Scientist: The target is an OmpA-like domain-containing protein from Myxococcota.

Target sequence: MTKRWIGCALALTGLFAMACGGSESPPPQQAPPPQPVVQQAPPCAEQWVHMPMLITFPTSGTEIDSQNREILREMVRTAQARTDIRRVRVEGHTDTCGNELNNMMLSQNRAVAVMNELVMMGVPREMLETMGHGSTQPRANESCGQHQTLSEQSNRRVEFTLLVCR

Starting minibinder: DDDDDDDDDKKLILKLFVLFFKVNIEKVLKKVVKNKKKRKKMAEEILKEFLKDMKAALKTGDFDAVEDTFLRGLDAFEKEVKK

The predicted pose of the binder on its target:
Amino acid sequence: MTKRWIGCALALTGLFAMACGGSESPPPQQAPPPQPVVQQAPPCAEQWVHMPMLITFPTSGTEIDSQNREILREMVRTAQARTDIRRVRVEGHTDTCGNELNNMMLSQNRAVAVMNELVMMGVPREMLETMGHGSTQPRANESCGQHQTLSEQSNRRVEFTLLVCR
Amino acid sequence: DDDDDDDDDKKLILKLFVLFFKVNIEKVLKKVVKNKKKRKKMAEEILKEFLKDMKAALKTGDFDAVEDTFLRGLDAFEKEVKK
């Protein structure tokens, strides 16, 4: 039985009964019974926390290999033990090689591929959002040749930012 | 503000970096360094410095510093492999 992530839900009631009126002033509306007062926990400060973790990709690839899937599964397992996580932003990136428009598309596709894996692992889709950053946020300087360093290869990545309640 | 949730974040981050190192760095070393004795020595030195630096960076609570430390660790690894 998979654990469920419980988001904070605000219940809003917005419908009022209208009295049937003639030419008279409307009577005061009968208030509905007071809704139960929810005991409020102390207010939390929502904070975006950047996770310095990498899911890395081959050049032009969006495939999630078994090693990356192992990393994702461990992240999900650990996150399911926490109750303070409200949202997860999945952020795709490319290296600085190649066309900028293609890199924006590739980065978004990487984020979506990771999001789809997370959904298959039981993360509610409504907790997830994706962003593609193209090549605009490199972590390492690059020479765009055949022999990229590990630092240069790490530019082809997906990163995570968590919205936590602190 | 003293927050136990920072310790949980740090434990998760360190665990995932160790997993990343195990999966990716060891794979590269096997392909590049054929001499088993040299490979083991290089892996031990790089991992030791990586973990020391990552633990120190995590104590600061500055995750940008953690990323910078990680990238410096990758650069150091690449430099050692080129020797």

All structures and effects on binding here are computed predictions, not measurements.

The first round changes the binder's leucine 12 to glutamine in helix 1, and leucine 71 to valine and phenylalanine 77 to leucine in helix 3. The original residues touch the target's Met51 and Thr78, Arg139, and Leu150, respectively. What happens?

Colleague: These substitutions are expected to reduce affinity, so the starting design stays. No reliable binding arrangement emerges. Making one greasy contact polar while shrinking two others may cost too much packing.

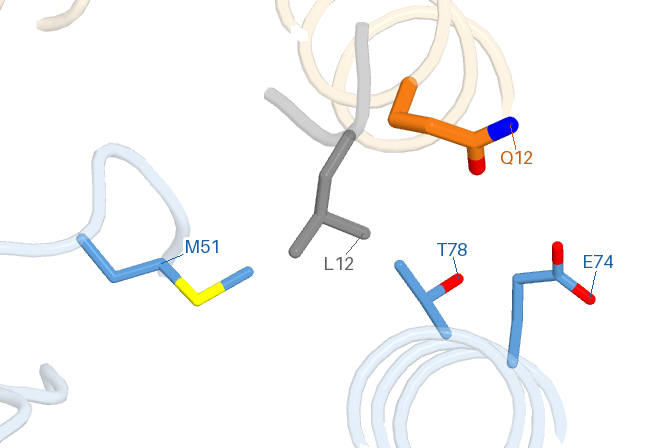
Leucine 12 to glutamine near the target's Met51 and Thr78, with the old side chain gray, the new one orange and target residues blue. Here and below, any dashes link polar atoms that lie close in one sampled model; the text goes by what most predictions agree on, which may be fewer bonds.

Scientist: What about leucine 16 to isoleucine, with phenylalanine 77 to histidine? Leu16 rests on the target's Met53.

Colleague: Affinity is expected to hold steady, and neither is kept. Ile16 touches the target's Met53 and Met75, while His77 lets go of Leu150, suggesting that contact is dispensable.

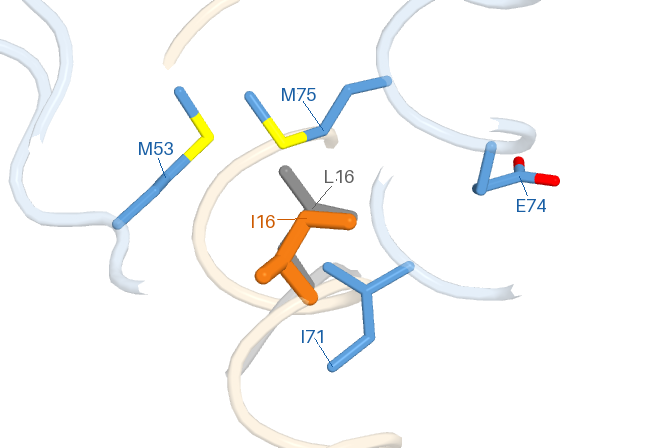
Leucine 16 to isoleucine beside the target's Met53 and Met75.

Scientist: Next come isoleucine 13 to tyrosine and isoleucine 25 to phenylalanine. Ile13 lies against the target's Met51 and Pro52; Ile25 has no consistent contact.

Colleague: The pair is expected to reduce affinity and is dropped. The binder's placement becomes uncertain, so contacts cannot explain why.

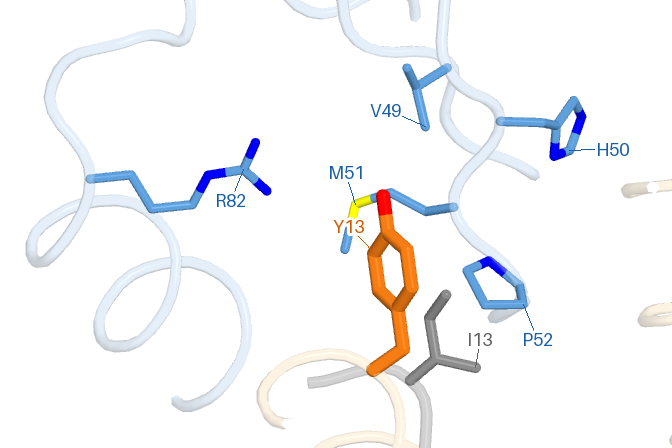
Isoleucine 13 to tyrosine near the target's Met51 and Pro52.

Scientist: And phenylalanine 20 to serine, valine 23 to lysine and glutamate 78 to aspartate? Phe20 touches the target's Leu54, Val23 its Gln67, and Glu78 its Thr149 and Leu150 backbone.

Colleague: Little change in affinity is expected, so we keep the starting design. Ser20 only grazes the target, Lys23 adds a salt bridge to its Glu70, and Asp78 touches its Leu150 without the former hydrogen bond. Gains and losses may cancel.

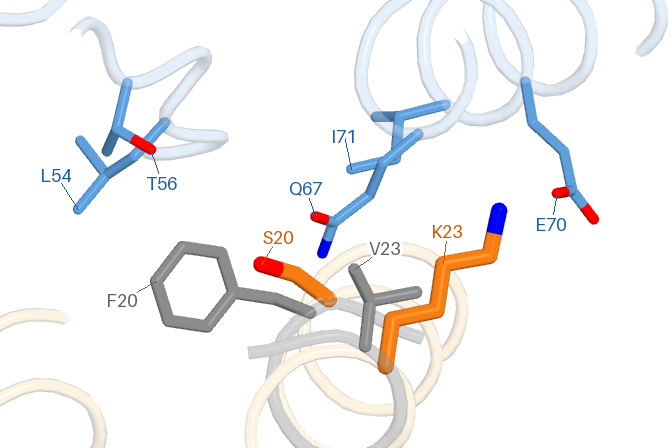
Valine 23 to lysine and phenylalanine 20 to serine near the target's Leu54, Gln67 and Glu70.

Scientist: Take leucine 19 to methionine, valine 28 to alanine and phenylalanine 70 to tryptophan. The old side chains meet the target's Ile71, Leu150 and Leu54, respectively.

Colleague: Expected affinity is about the same, and none carries forward. Met19 shifts to the target's Glu74, Ala28 scarcely reaches Leu150, and Trp70 finds no lasting partner. The original contacts seem replaceable.

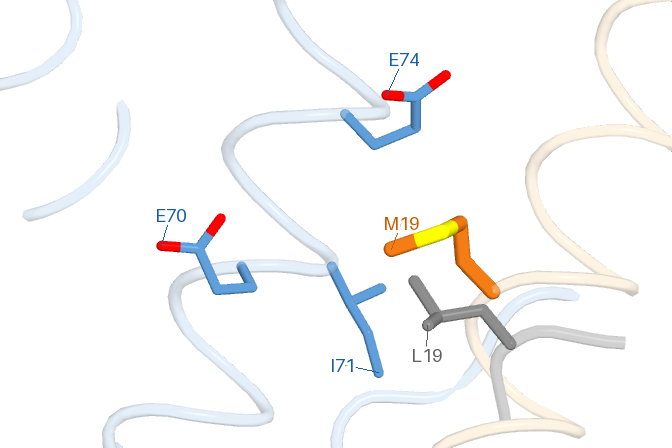
Leucine 19 to methionine beside the target's Ile71 and Glu74.

Scientist: How about phenylalanine 17 to tryptophan with leucine 19 to asparagine? Phe17 sits on the target's Pro52.

Colleague: We discard both, as they are expected to reduce affinity. No convincing complex is predicted. Tryptophan may be too bulky, or asparagine too polar for the target's Ile71.

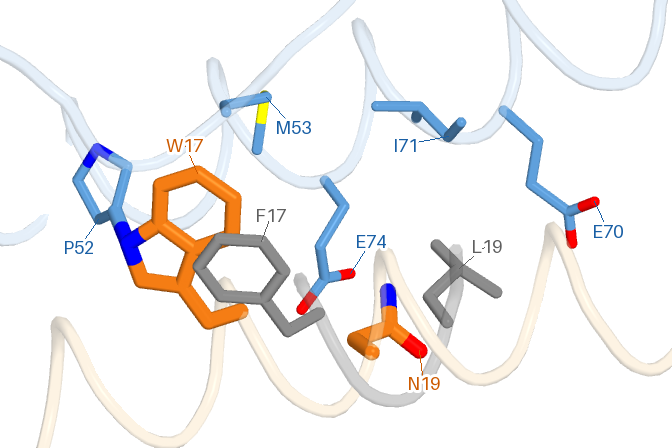
Phenylalanine 17 to tryptophan and leucine 19 to asparagine near the target's Pro52 and Ile71.

Scientist: Then aspartate 3 to asparagine and phenylalanine 63 to tyrosine? Asp3 has no regular partner; Phe63, in helix 3, touches the target's Val49.

Colleague: These are expected to leave affinity essentially unchanged and are set aside. Asn3 stays free, while Tyr63 also reaches the target's His50, apparently to little effect.

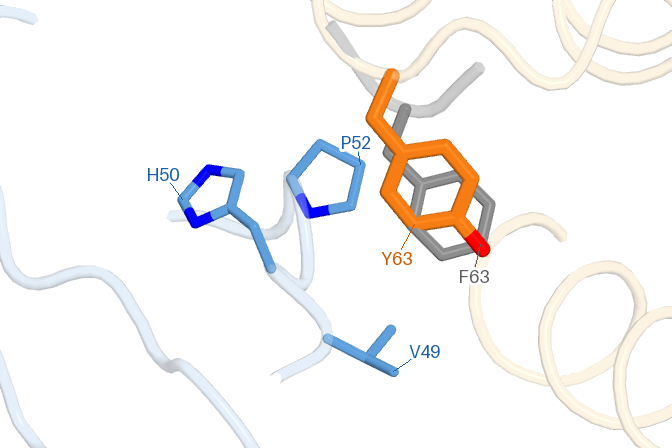
Phenylalanine 63 to tyrosine beside the target's Val49 and His50.

Scientist: Now leucine 12 to serine, lysine 15 to asparagine and leucine 16 to lysine. Both leucines touch target methionines, and Lys15 forms a salt bridge with the target's Glu74.

Colleague: This round is expected to reduce affinity, so it is dropped. The binder has no dependable position, plausibly because polar side chains suit the methionine patch poorly, though the salt bridge goes too.

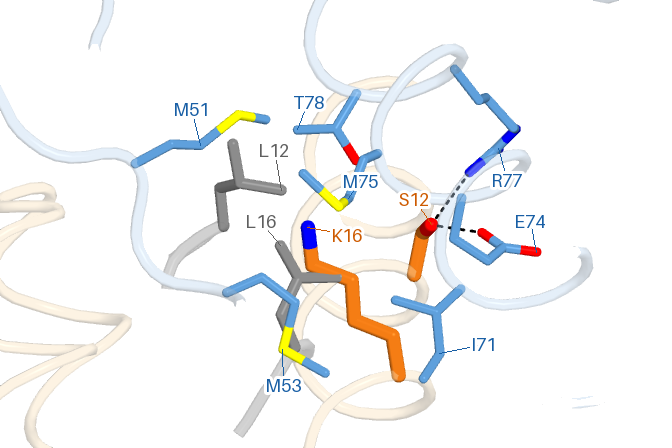
Leucine 16 to lysine and leucine 12 to serine near the target's Met51, Met53 and Thr78.

Scientist: What of leucine 19 to tyrosine, leucine 71 to tryptophan and aspartate 75 to leucine? The leucines touch the target's Ile71 and Arg139, and Asp75 hydrogen-bonds to its Ser151.

Colleague: Reduced affinity is expected, and the starting design remains. The docking is unresolved. Tryptophan could crowd the interface, and leucine cannot supply aspartate's hydrogen bond.

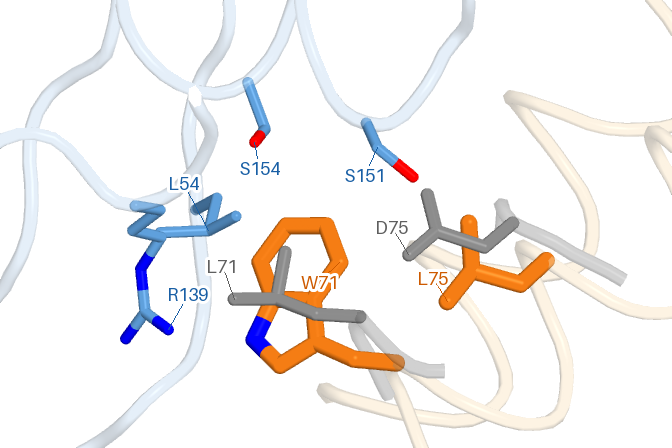
Leucine 71 to tryptophan and aspartate 75 to leucine near the target's Arg139 and Ser151.

Scientist: Consider aspartate 6 to tyrosine, aspartate 9 to alanine and isoleucine 13 to methionine. Both aspartates pair with the target's Arg166, Asp9 also with Arg82, and Ile13 touches its Met51 and Pro52.

Colleague: The trio is expected to reduce affinity and is not kept. No trustworthy arrangement appears, perhaps because those arginines lose their acidic partners.

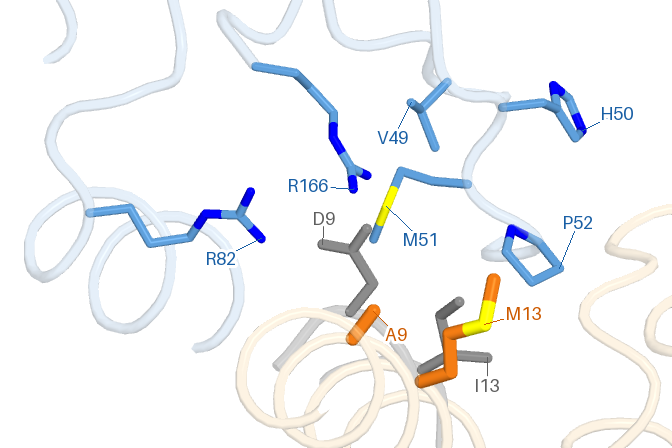
Aspartate 9 to alanine and isoleucine 13 to methionine near the target's Met51, Arg82 and Arg166.

Scientist: And phenylalanine 17 to leucine with asparagine 24 to glutamine? Phe17 touches the target's Pro52; Asn24 makes no stable contact.

Colleague: Together they are expected to enhance affinity greatly, giving the best design so far. Leu17 keeps the contact with Pro52, and Gln24 brushes the target's Thr56. A smaller residue at 17 may seat more easily, but the contacts do not explain so large a gain.

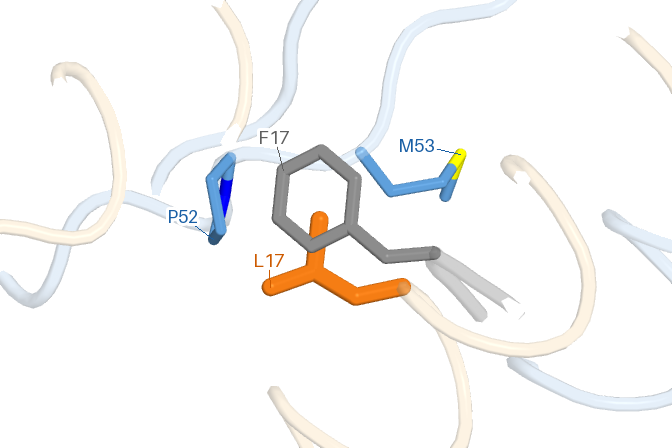
Phenylalanine 17 to leucine beside the target's Pro52 and Met53.

Scientist: Building on that, what about leucine 12 to phenylalanine, phenylalanine 20 to alanine and phenylalanine 70 to isoleucine? Leu12 touches the target's Met51 and Thr78, Phe20 its Leu54, and Phe70 now nothing consistently.

Colleague: This is expected to enhance affinity by a wide margin, and all three carry forward. The binder shifts. Phe12 additionally reaches the target's Ala79 and Leu162, Ala20 keeps Leu54, and Ile70 gains Pro52 and Met53. The ring probably fills a hydrophobic hollow while the smaller residues let the helices settle, though their contributions cannot be separated.

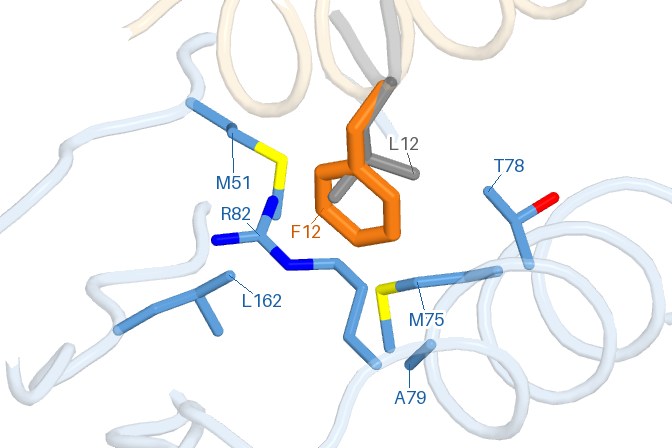
Leucine 12 to phenylalanine among the target's Met51, Thr78, Ala79 and Leu162.

Scientist: Next are lysine 15 to histidine and leucine 19 to phenylalanine. Lys15 pairs with the target's Glu74, and Leu19 touches its Ile71 and Glu74.

Colleague: The pair is expected to enhance affinity and joins the best design so far. His15 hydrogen-bonds to the target's Glu74 and touches Thr78, while Phe19 spans Glu70, Ile71 and Glu74. Broader coverage of that helix may help. Tyrosine at 19 fared differently, but with other substitutions and an earlier design.

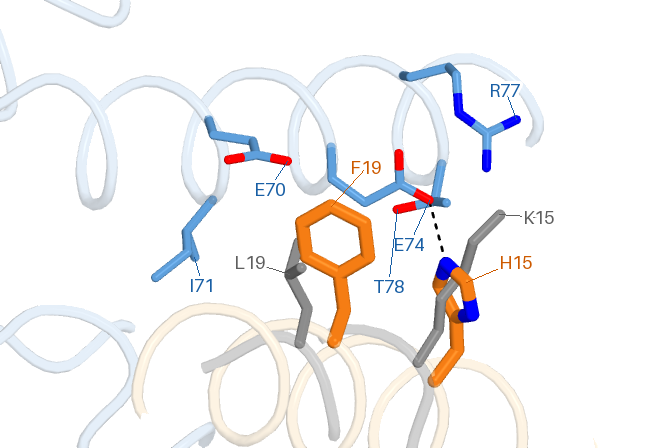
Leucine 19 to phenylalanine and lysine 15 to histidine along the target's Glu70, Ile71, Glu74 and Thr78.

Scientist: How about lysine 30 to serine and leucine 71 to methionine? Lys30 has no steady partner; Leu71 nestles among the target's Met53, Arg139, Ala140 and Ser151.

Colleague: They are expected to reduce affinity sharply, so neither stays. Ser30 remains free. Met71 trades the target's Arg139 and Ala140 for Leu150, and the binder's Ile70 loses its contacts. Leucine's shape seems important, since rounds with valine and tryptophan here also suffer, though none isolates it.

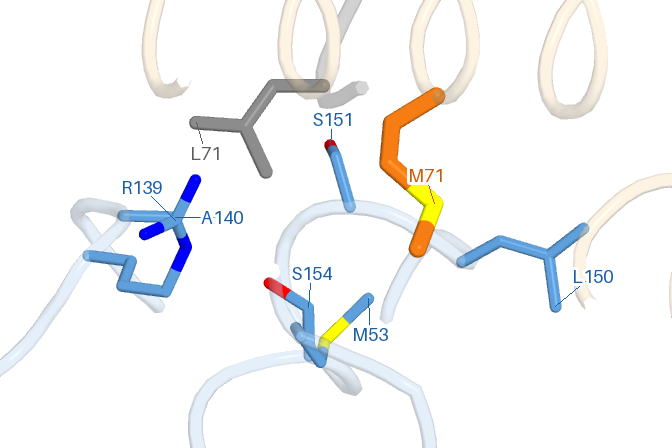
Leucine 71 to methionine among the target's Met53, Arg139, Ala140 and Leu150.

Scientist: Then aspartate 9 to serine, isoleucine 70 to tyrosine and glutamate 78 to histidine? Asp9 bridges the target's Arg82 and Arg166, Ile70 touches its Pro52 and Met53, and Glu78 hydrogen-bonds to its Leu150 backbone.

Colleague: The best design so far stands, because these are expected to reduce affinity. Ser9 retains only a hydrogen bond to Arg166, Tyr70 hardly meets Met53, and His78 disengages. Lost charge pairing and packing probably add up.

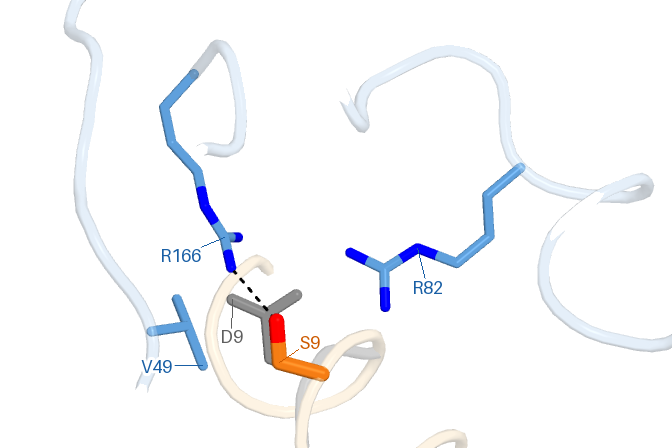
Aspartate 9 to serine near the target's Arg82 and Arg166.

Scientist: And leucine 17 to tyrosine with valine 23 to lysine? Leu17 touches the target's Pro52, and Val23 its Gln67 and Ile71.

Colleague: That is expected to reduce affinity, so both are dropped. Tyr17 hydrogen-bonds to the target's Pro52 backbone and reaches Met51 and Leu54, while Lys23 pairs with Glu70. Yet the binder's Leu16 and Ala20 lose the target's Leu54. The ring may displace its neighbors, consistent with leucine faring best at 17.

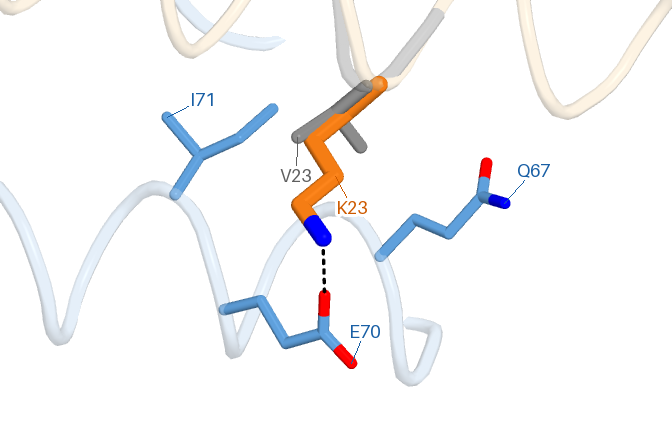
Valine 23 to lysine near the target's Gln67, Glu70 and Ile71.

Scientist: Which design is best overall?

Colleague: The one from round 13, expected to enhance affinity greatly over the start. It carries Phe12, His15, Leu17, Phe19, Ala20, Gln24 and Ile70.

Final sequence: DDDDDDDDDKKFILHLLVFAFKVQIEKVLKKVVKNKKKRKKMAEEILKEFLKDMKAALKTGDFDAVEDTILRGLDAFEKEVKK

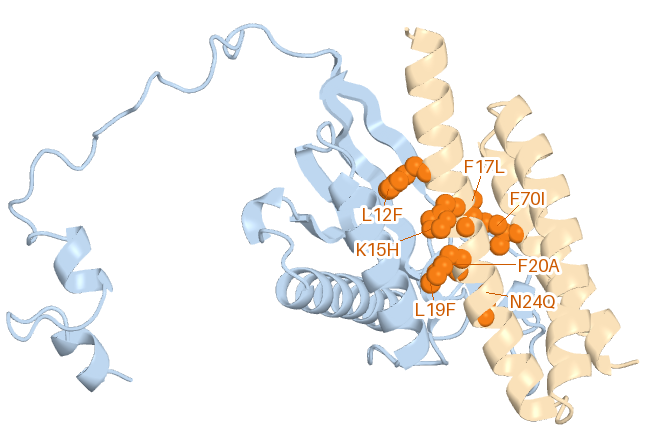
The final complex, with the target pale blue, the binder pale orange and the side chains that differ from the start as orange spheres.

Scientist: So what does this target want from a binder?

Colleague: The predictions favor well-fitted hydrophobic side chains around the target's Met51 to Leu54 and its helix bearing Ile71 and Thr78. On the binder, that means phenylalanine at 12 and 19, aliphatic residues at 13, 16, 17 and 70, a small residue at 20, and leucine at 71. Around these, they favor Asp9 facing the target's arginines, His15 facing its Glu74, and Asp75 and Glu78 hydrogen-bonding to its Ser151 and Leu150.

They argue against polar residues at 12 and 16, aromatic rings at 17 and 70, replacing Leu71, and removing the charge at 9. Every round combines substitutions, so each single-position preference remains an inference.